A histidine projects from one helix of the target, an HPt domain-containing protein from Xanthomonadaceae, beside a surface of leucines and arginines. The binder is a 119-residue nanobody directed at this site. No experiments lie behind what follows: structures and binding effects alike are computational predictions.

Target sequence: MAQSLLDPKALELLRMLDRDRPGAFSEFVRMFVHEAPDLVRKMEHAQVAGDADALGKAAHYLRSAALAMGASDLVEVCHNLEHLDNDQLQTDAIDTQFVELRRRTRDALLLLLQEVPQI

Starting nanobody: QVQLQESGGGLVQAGGSLRLSCAASGYTIDDAIAGWYRQAPGKEREFVAAITDEGSTNYADSVKGRFTISRDNAKNTVYLQMNSLKPEDTAVYYCAALDLEASGTKAYWGQGTQVTVSS

Predicted complex (target, then binder):
């Protein structure tokens, strides 16, 4: 059962975009919905390759997008992966973070799908 | 070519039940988040329910406790069991799938099935 929540204050701030440009909120949510899985795949590939710089760049991007969407659980796991060294990527602790990354990303998507009329 | 085909819609009295099916072809839904949206005449399309590849679910408040989304990956099919139907559930119901493993993440939509709930 999903236990993640979206911060309603973050979503309300994003919804204010509709005052200036109708449909902007849905556009940003849809962009996140389409981009976040790609970023997770990039992070997974970087872990396998032992490339902490590529991992950190993708984690930073996803963390920033997750913050804007109010997905605080996802922000946390992205932060944990952002500043690692190459020799840290193949540990049980980091494997656990990647399990959480995948899960928390899907949970955020599941919740965000409710906020828009289409995906 | 990917197609999602809804079936099971129709006319039903208030308090009744229907089961919608969404059969996918040209694409295997195993890794998708699948969902149902609906659109009543003169209204914006709205979220009904979604289910992740791992089985986590989310429901619109208006349908919680009455509707159940499920998936059968062996049949490449997603279901929406609709119980205790109300006239306000009258709408065209659309199946959607978000392919999380495709490069660029892709969304697919069915053409819709009419559900009409009479008083």
């Amino acid at each position: 059962m999903a236990q993640s929540l979206l911060d309603p204050k973050a979503l309300e701030l994003l919804r204010m975009l509709d005052r200036d440009r109708p449909g902007a909120f849905s556009e940003f949510v849809r962009m996140f919905v389409h981009e976040a899985p790609d970023l997770v795949r990039k992070m997974e590939h970087a872990q396998v390759a032992g490339d902490a710089d590529a991992l950190g760049k993708a984690a930073h991007y996803l963390r920033s997008a997750a913050l804007a969407m109010g997905a605080s659980d996802l922000v946390e796991v992205c932060h944990n992966l952002e500043h690692l060294d190459n020799d840290q990527l193949q540990t049980d602790a980091i494997d656990t973070q990647f399990v959480e990354l995948r899960r928390r990303t899907r949970d955020a998507l599941l919740l965000l799908l409710q906020e828009v009329p289409q995906i | 070519q990917v197609q999602l085909q809804e079936s099971g819609g129709g006319l039903v009295q208030a308090g009744g039940s229907l089961r919608l099916s969404c059969a996918a072809s040209g694409y295997t839904i195993d890794d998708a988040i699948a969902g149902w949206y609906r659109q009543a005449p003169g209204k914006e399309r709205e979220f009904v329910a979604a289910i992740t590849d791992e089985g986590s679910t989310n429901y619109a408040d208006s349908v919680k406790g009455r509707f159940t989304i499920s998936r059968d990956n062996a049949k490449n099919t997603v279901y929406l069991q609709m119980n205790s139907l109300k006239p306000e559930d009258t709408a065209v119901y659309y199946c959607a799938a978000l392919d999380l493993e495709a490069s660029g993440t892709k969304a697919y939509w069915g053409q819709g099935t009419q559900v009409t709930v009479s008083s």

Numbering is sequential along each chain, not by an antibody scheme. Initially, the nanobody's CDR3 loop lies against target His34, Pro37 and Arg41, while CDR2 meets target Arg102, Arg106 and Leu110. Framework aromatics cover the target's C-terminal end. Every mutation is in the nanobody, and each mutant is compared with the parent sequence, the best design up to that point.

Predicted binding by the Glu101Thr/Thr105Gln mutant trails that of the parent sequence by a wide margin. In the parent's CDR3, Glu101 forms a salt bridge with target Arg106, while Thr105 hydrogen-bonds to target His34 and rests against target His34 and Pro37. The mutant cannot be placed reliably; lost charge, added length or both could be responsible.

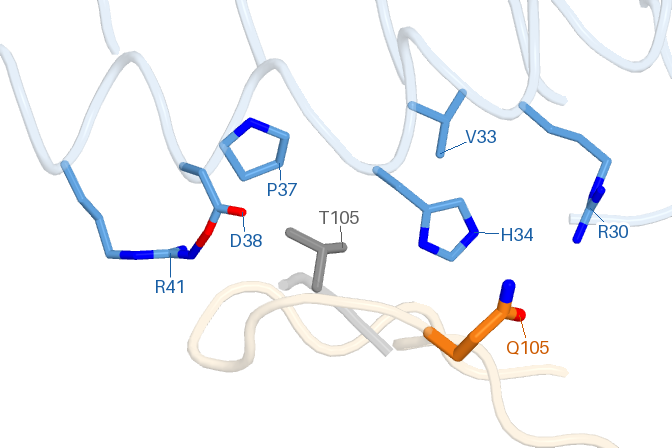
Thr105Gln overlaid on the earlier pose near target His34 and Pro37, with the old side chain gray, the new one orange and target residues blue. Here and below, any dashes link polar atoms that lie close in one sampled model; the text counts only contacts that most of the models share.

The Asp53Glu/Leu98Thr mutant looks like a large step backward in computed affinity. Asp53 in CDR2 pairs with target Arg102 and Arg106, and Leu98 in CDR3 contacts target Val33. No dependable complex emerges after mutation. Glutamate may misplace the retained charge, and threonine offers less hydrophobic surface.

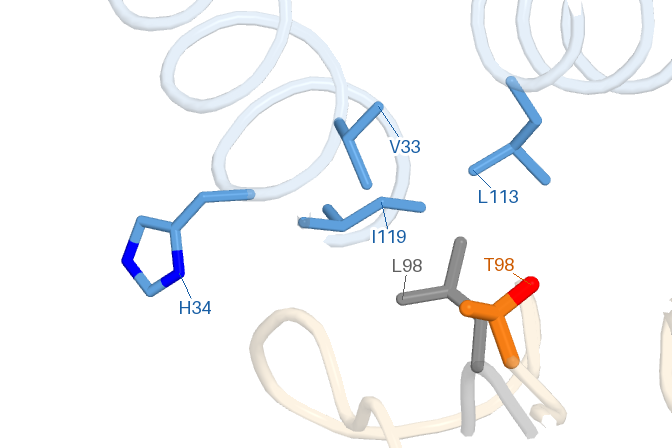
Leu98Thr beside target Val33, His34, Leu113 and Ile119.

For Thr105Phe, the prediction is a large loss in affinity. The parent's threonine fits closely against target His34 and Pro37, whereas the mutant has no convincing binding mode. An aromatic ring is probably too bulky where CDR3 approaches this helix.

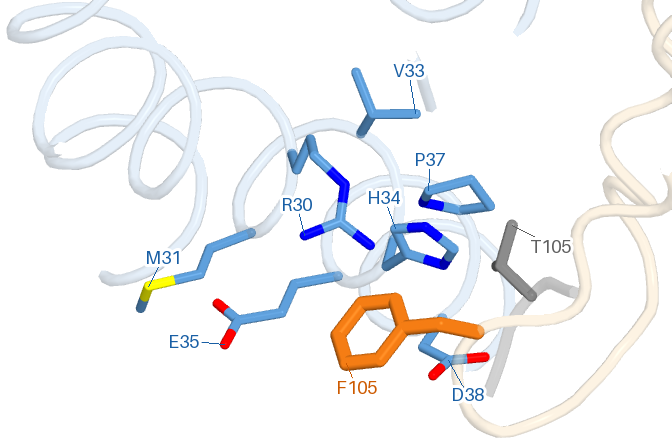
Thr105Phe overlaid on the earlier pose, among target Val33, His34, Pro37 and Asp38.

With Ala107Gly, the nanobody is predicted to hold the target far less well. This CDR3 alanine touches target Ile119, and without its methyl group the docking becomes uncertain. Glycine may both remove a hydrophobic contact and loosen the loop.

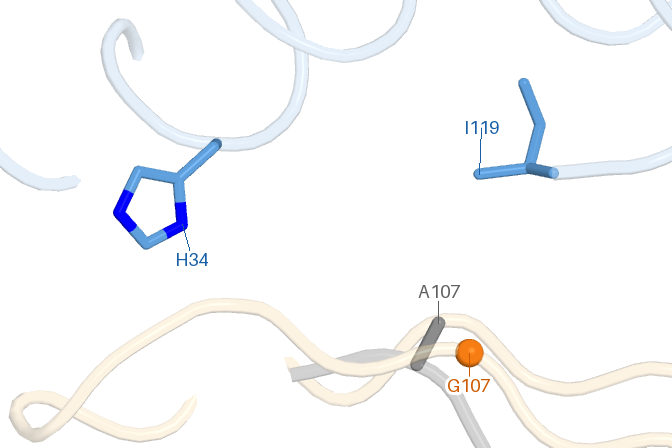
Ala107Gly with target His34 and Ile119.

Thr57Asp/Thr105Ala yields a binder modelled to grip more firmly than the parent sequence, and both mutations are carried forward. Ala105 keeps its packing and main-chain hydrogen bond with target His34, but loses threonine's hydroxyl bond and the contact with target Pro37. Binder Gly104 gains a backbone bond to target His34, while binder Asn58 loses its bond to target Leu110. Position 57 in CDR2 only grazes that leucine, before and after. This comparison cannot apportion the gain.

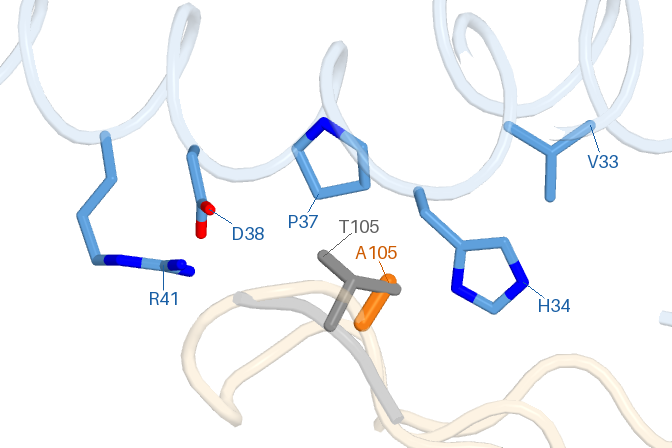
Thr105Ala facing target His34, Pro37 and Asp38.

There is reason to expect that Ser56Arg strengthens binding, and it joins the parent sequence. Serine at this CDR2 position scarcely reaches the target. Arginine forms a salt bridge with target Asp107 and lies against it and target Arg103, which apparently outweighs the nearness of two positive charges.

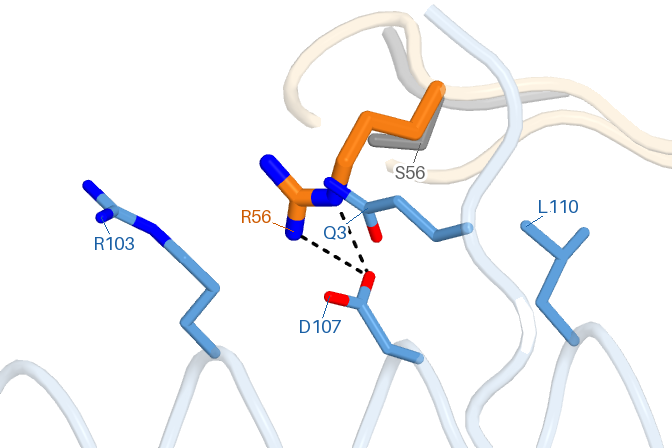
Ser56Arg near target Arg103, Asp107 and Leu110.

Computed binding by the Ala50Arg/Asn58Gln mutant falls far behind that of the parent sequence. In CDR2, Ala50 lightly brushes target Leu110 and Leu113, and Asn58 contacts target Leu110 and hydrogen-bonds to target Gln114. The mutant has no reliable placement, perhaps because a large charged group suits the leucines poorly or because the longer amide misses its partner.

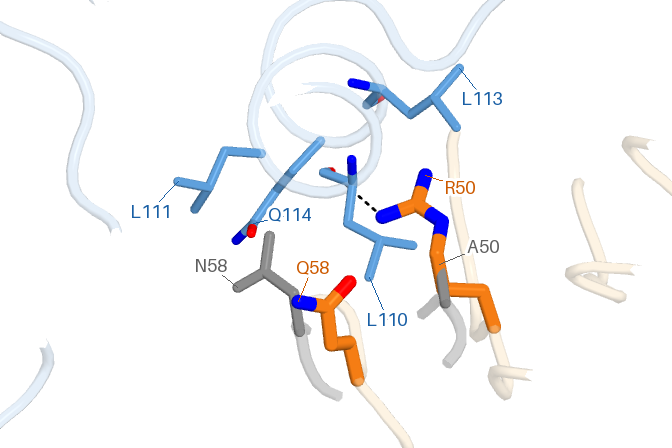
Ala50Arg and Asn58Gln with target Leu110, Leu113 and Gln114.

The Ser103Ala/Gly104Glu mutant looks like a setback in predicted binding. Ala103 gains a backbone hydrogen bond to target Arg41, which serine hardly touches. However, the backbone bonds from Gly104 to target His34 and Asp38 disappear, and glutamate makes no persistent contact. The loop may need glycine's conformational freedom, or target Asp38 may repel the new carboxylate.

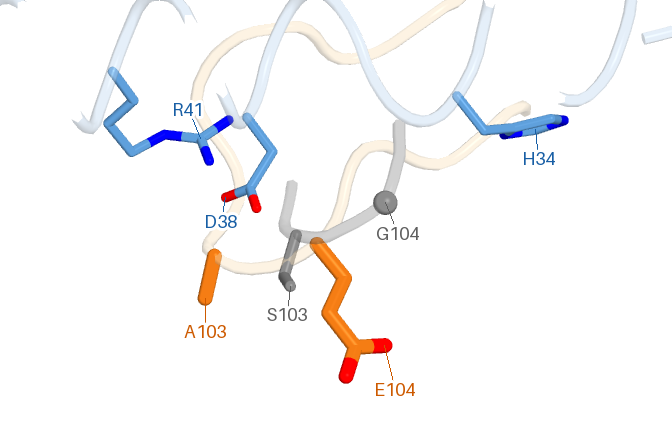
Ser103Ala and Gly104Glu beside target His34, Asp38 and Arg41.

For Arg56Ser/Ala105Ser, the calculations point to a loss in affinity. Ser105 adds a hydrogen bond to the backbone of target His34, but position 56 gives up its salt bridge to target Asp107. Binder Asp31 and Glu101 also lose salt bridges. Removing the arginine could explain the result without any harm from Ser105.

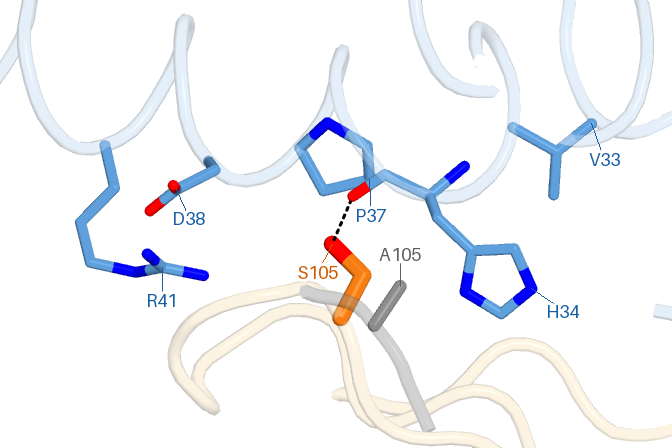
Ala105Ser next to target His34 and Pro37.

With Thr52Phe/Ala107Tyr, the modelled grip on the target is much worse. Thr52 in CDR2 sits against target Leu110, and Ala107 against target Ile119. The mutant adopts no well-defined orientation, suggesting that at least one site lacks room for a ring.

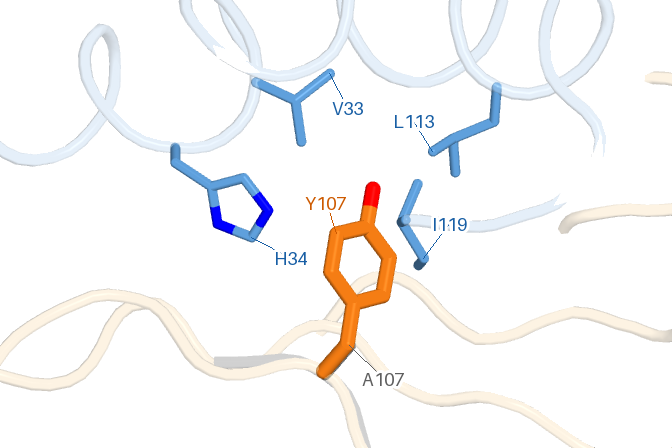
Ala107Tyr overlaid on the earlier pose, near target Val33, Leu113 and Ile119.

Arg56Ser/Asp57Thr yields a binder predicted to hold far less firmly than the parent sequence. The salt bridge to target Asp107 goes, as do the contacts of binder Glu44 with target Pro117 and binder Glu101 with target Arg106. The loss exceeds the earlier gain from Ser56Arg, hinting that Asp57 contributes. Its contacts do not show how, since either residue there merely skims target Leu110.

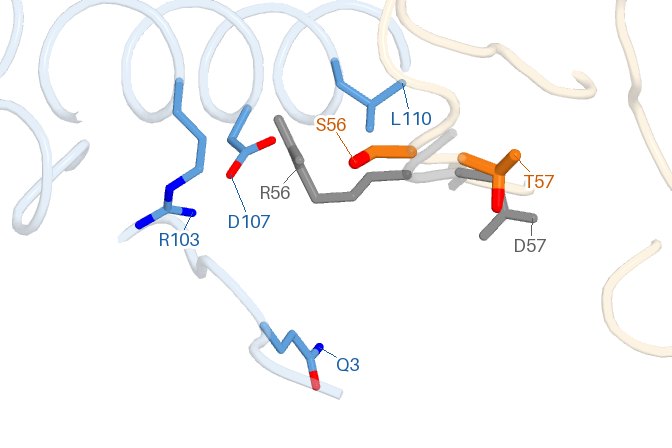
Arg56Ser and Asp57Thr with target Arg103, Asp107 and Leu110.

Ala34Leu/Ser103Pro is expected to make binding stronger, and both mutations enter the parent sequence. Position 34 in CDR1 has no lasting target contact with either side chain, and position 103 stays at the fringe of target Asp38 and Arg41. Binder Glu101 gains a backbone hydrogen bond to that arginine. The benefit may be indirect, with proline stiffening CDR3 or leucine improving the nanobody's internal packing.

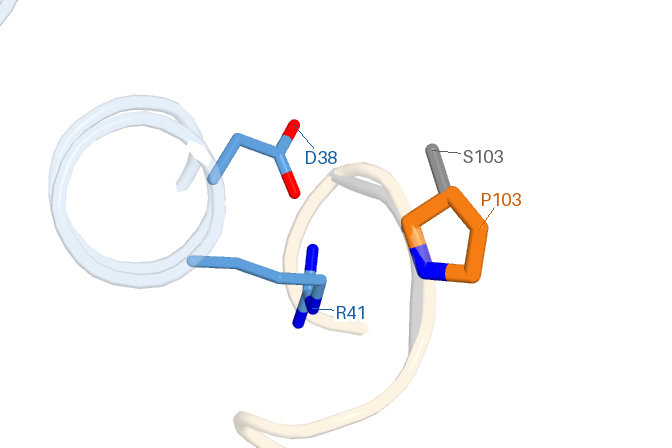
Ser103Pro near target Asp38 and Arg41.

Predicted binding by the Arg56Ser/Ala105Gly mutant falls short of that of the parent sequence. Arg56 now lies against target Ala2 as well as pairing with target Asp107, and serine preserves neither interaction. Gly105 retains the backbone bond to target His34 but not the packing. New framework contacts with target Gln118 and Ile119 apparently do not compensate.

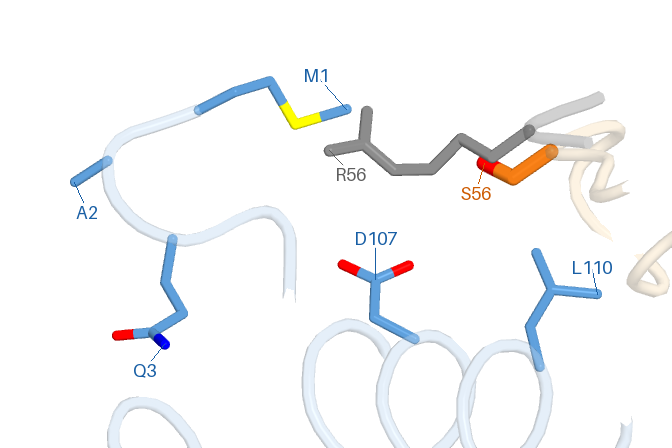
Arg56Ser among target Ala2, Asp107 and Leu110.

The Ala50Met/Ala107Phe mutant looks like a major reversal in computed affinity. The parent's alanines face target Leu110 and Leu113 from position 50 and target Ile119 from position 107, and their replacement leaves no trustworthy complex. Both new side chains are hydrophobic like these partners, so size is the likelier difficulty.

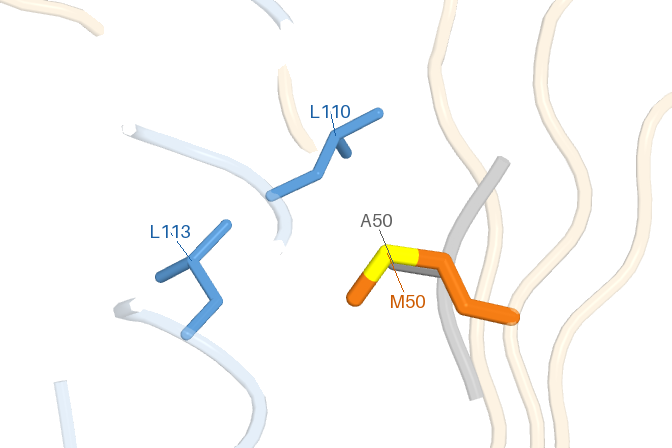
Ala50Met facing target Leu110 and Leu113.

For Arg56His, the prediction is no real difference in affinity, and the parent sequence keeps arginine. Histidine loses the contact with target Ala2 but still lies against target Asp107, with a hydrogen bond replacing the salt bridge. Reaching this aspartate with a donor may matter more than carrying a full charge.

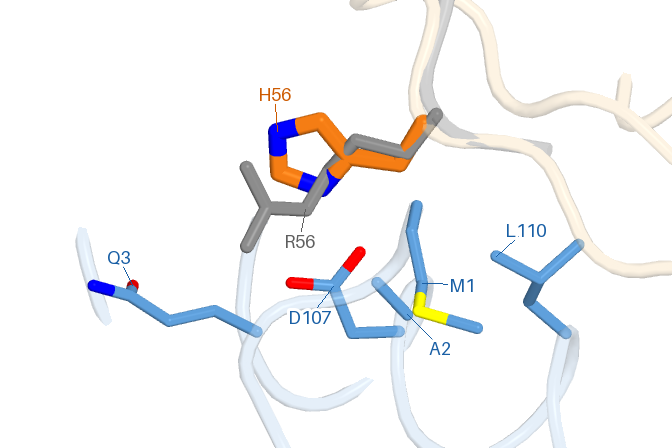
Arg56His beside target Ala2, Asp107 and Leu110.

With Thr52Asn/Ala105Asn, the nanobody is predicted to bind far more weakly. Position 52 trades packing against target Leu110 for a hydrogen bond to target Asp107. Asn105 adds bonds to target His34 and Arg41 and touches target Pro37. Elsewhere, binder Glu101 gains a salt bridge, binder Glu54 loses one, and binder Leu100 leaves target Leu109. New polar bonds must pay for displacing water and may not make up for lost hydrophobic contact.

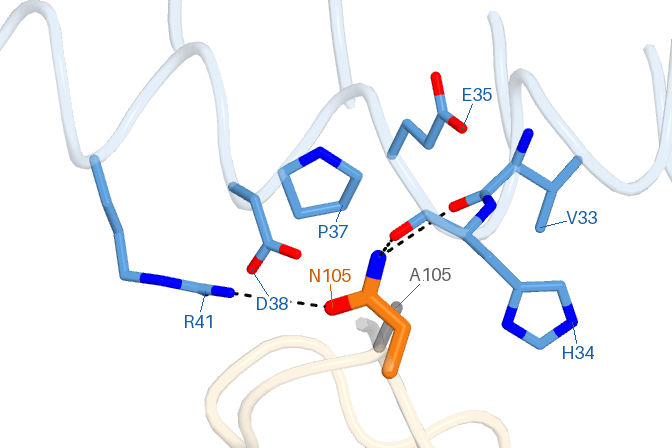
Ala105Asn with target His34, Pro37 and Arg41.

Glu101Asp/Ala102Ser yields a binder modelled to grip about as firmly as the parent sequence, which is retained. Position 101 keeps its backbone hydrogen bond to target Arg41, and position 102 remains marginal to target Asp38 and Arg41. A contact made through the main chain plausibly tolerates such conservative changes.

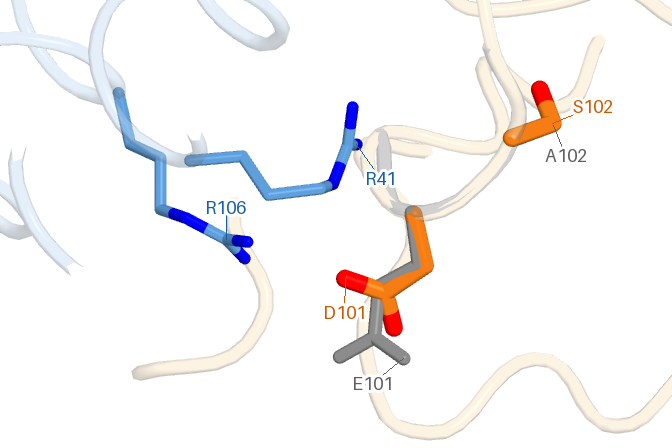
Glu101Asp and Ala102Ser near target Arg41 and Arg106.

The best design overall carries Ala34Leu, Ser56Arg, Thr57Asp, Ser103Pro and Thr105Ala. Its predicted binding is far better than that of the starting nanobody, and its interface is modelled with confidence.

Final sequence: QVQLQESGGGLVQAGGSLRLSCAASGYTIDDAILGWYRQAPGKEREFVAAITDEGRDNYADSVKGRFTISRDNAKNTVYLQMNSLKPEDTAVYYCAALDLEAPGAKAYWGQGTQVTVSS

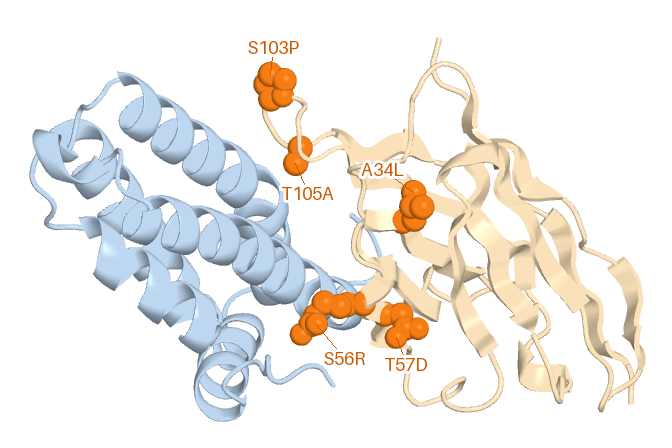
The final complex, with the target pale blue, the binder pale orange and side chains that differ from the start as orange spheres.

The predictions favor a CDR3 whose backbone hydrogen-bonds to target His34, Asp38 and Arg41, with glycine at binder position 104 and alanines at 105 and 107. In CDR2 they favor arginine or histidine at 56 to reach target Asp107. The best design also retains binder Asp53 and Glu54 opposite target arginines, and binder Thr52 and Asn58 against target Leu110. Binder Ile33, Tyr37, Phe47, Leu98, Leu100 and Trp109 supply hydrophobic contact, while binder Leu34, Asp57 and Pro103 belong to favorable pairs despite little or no direct contact. The clearest things to avoid in the binder are phenylalanine at 105, glycine at 107 and serine at 56. On the weaker evidence of double mutants, the predictions also disfavor bulky residues at 50, 52 and 107, amides at 105 and glutamate at 104.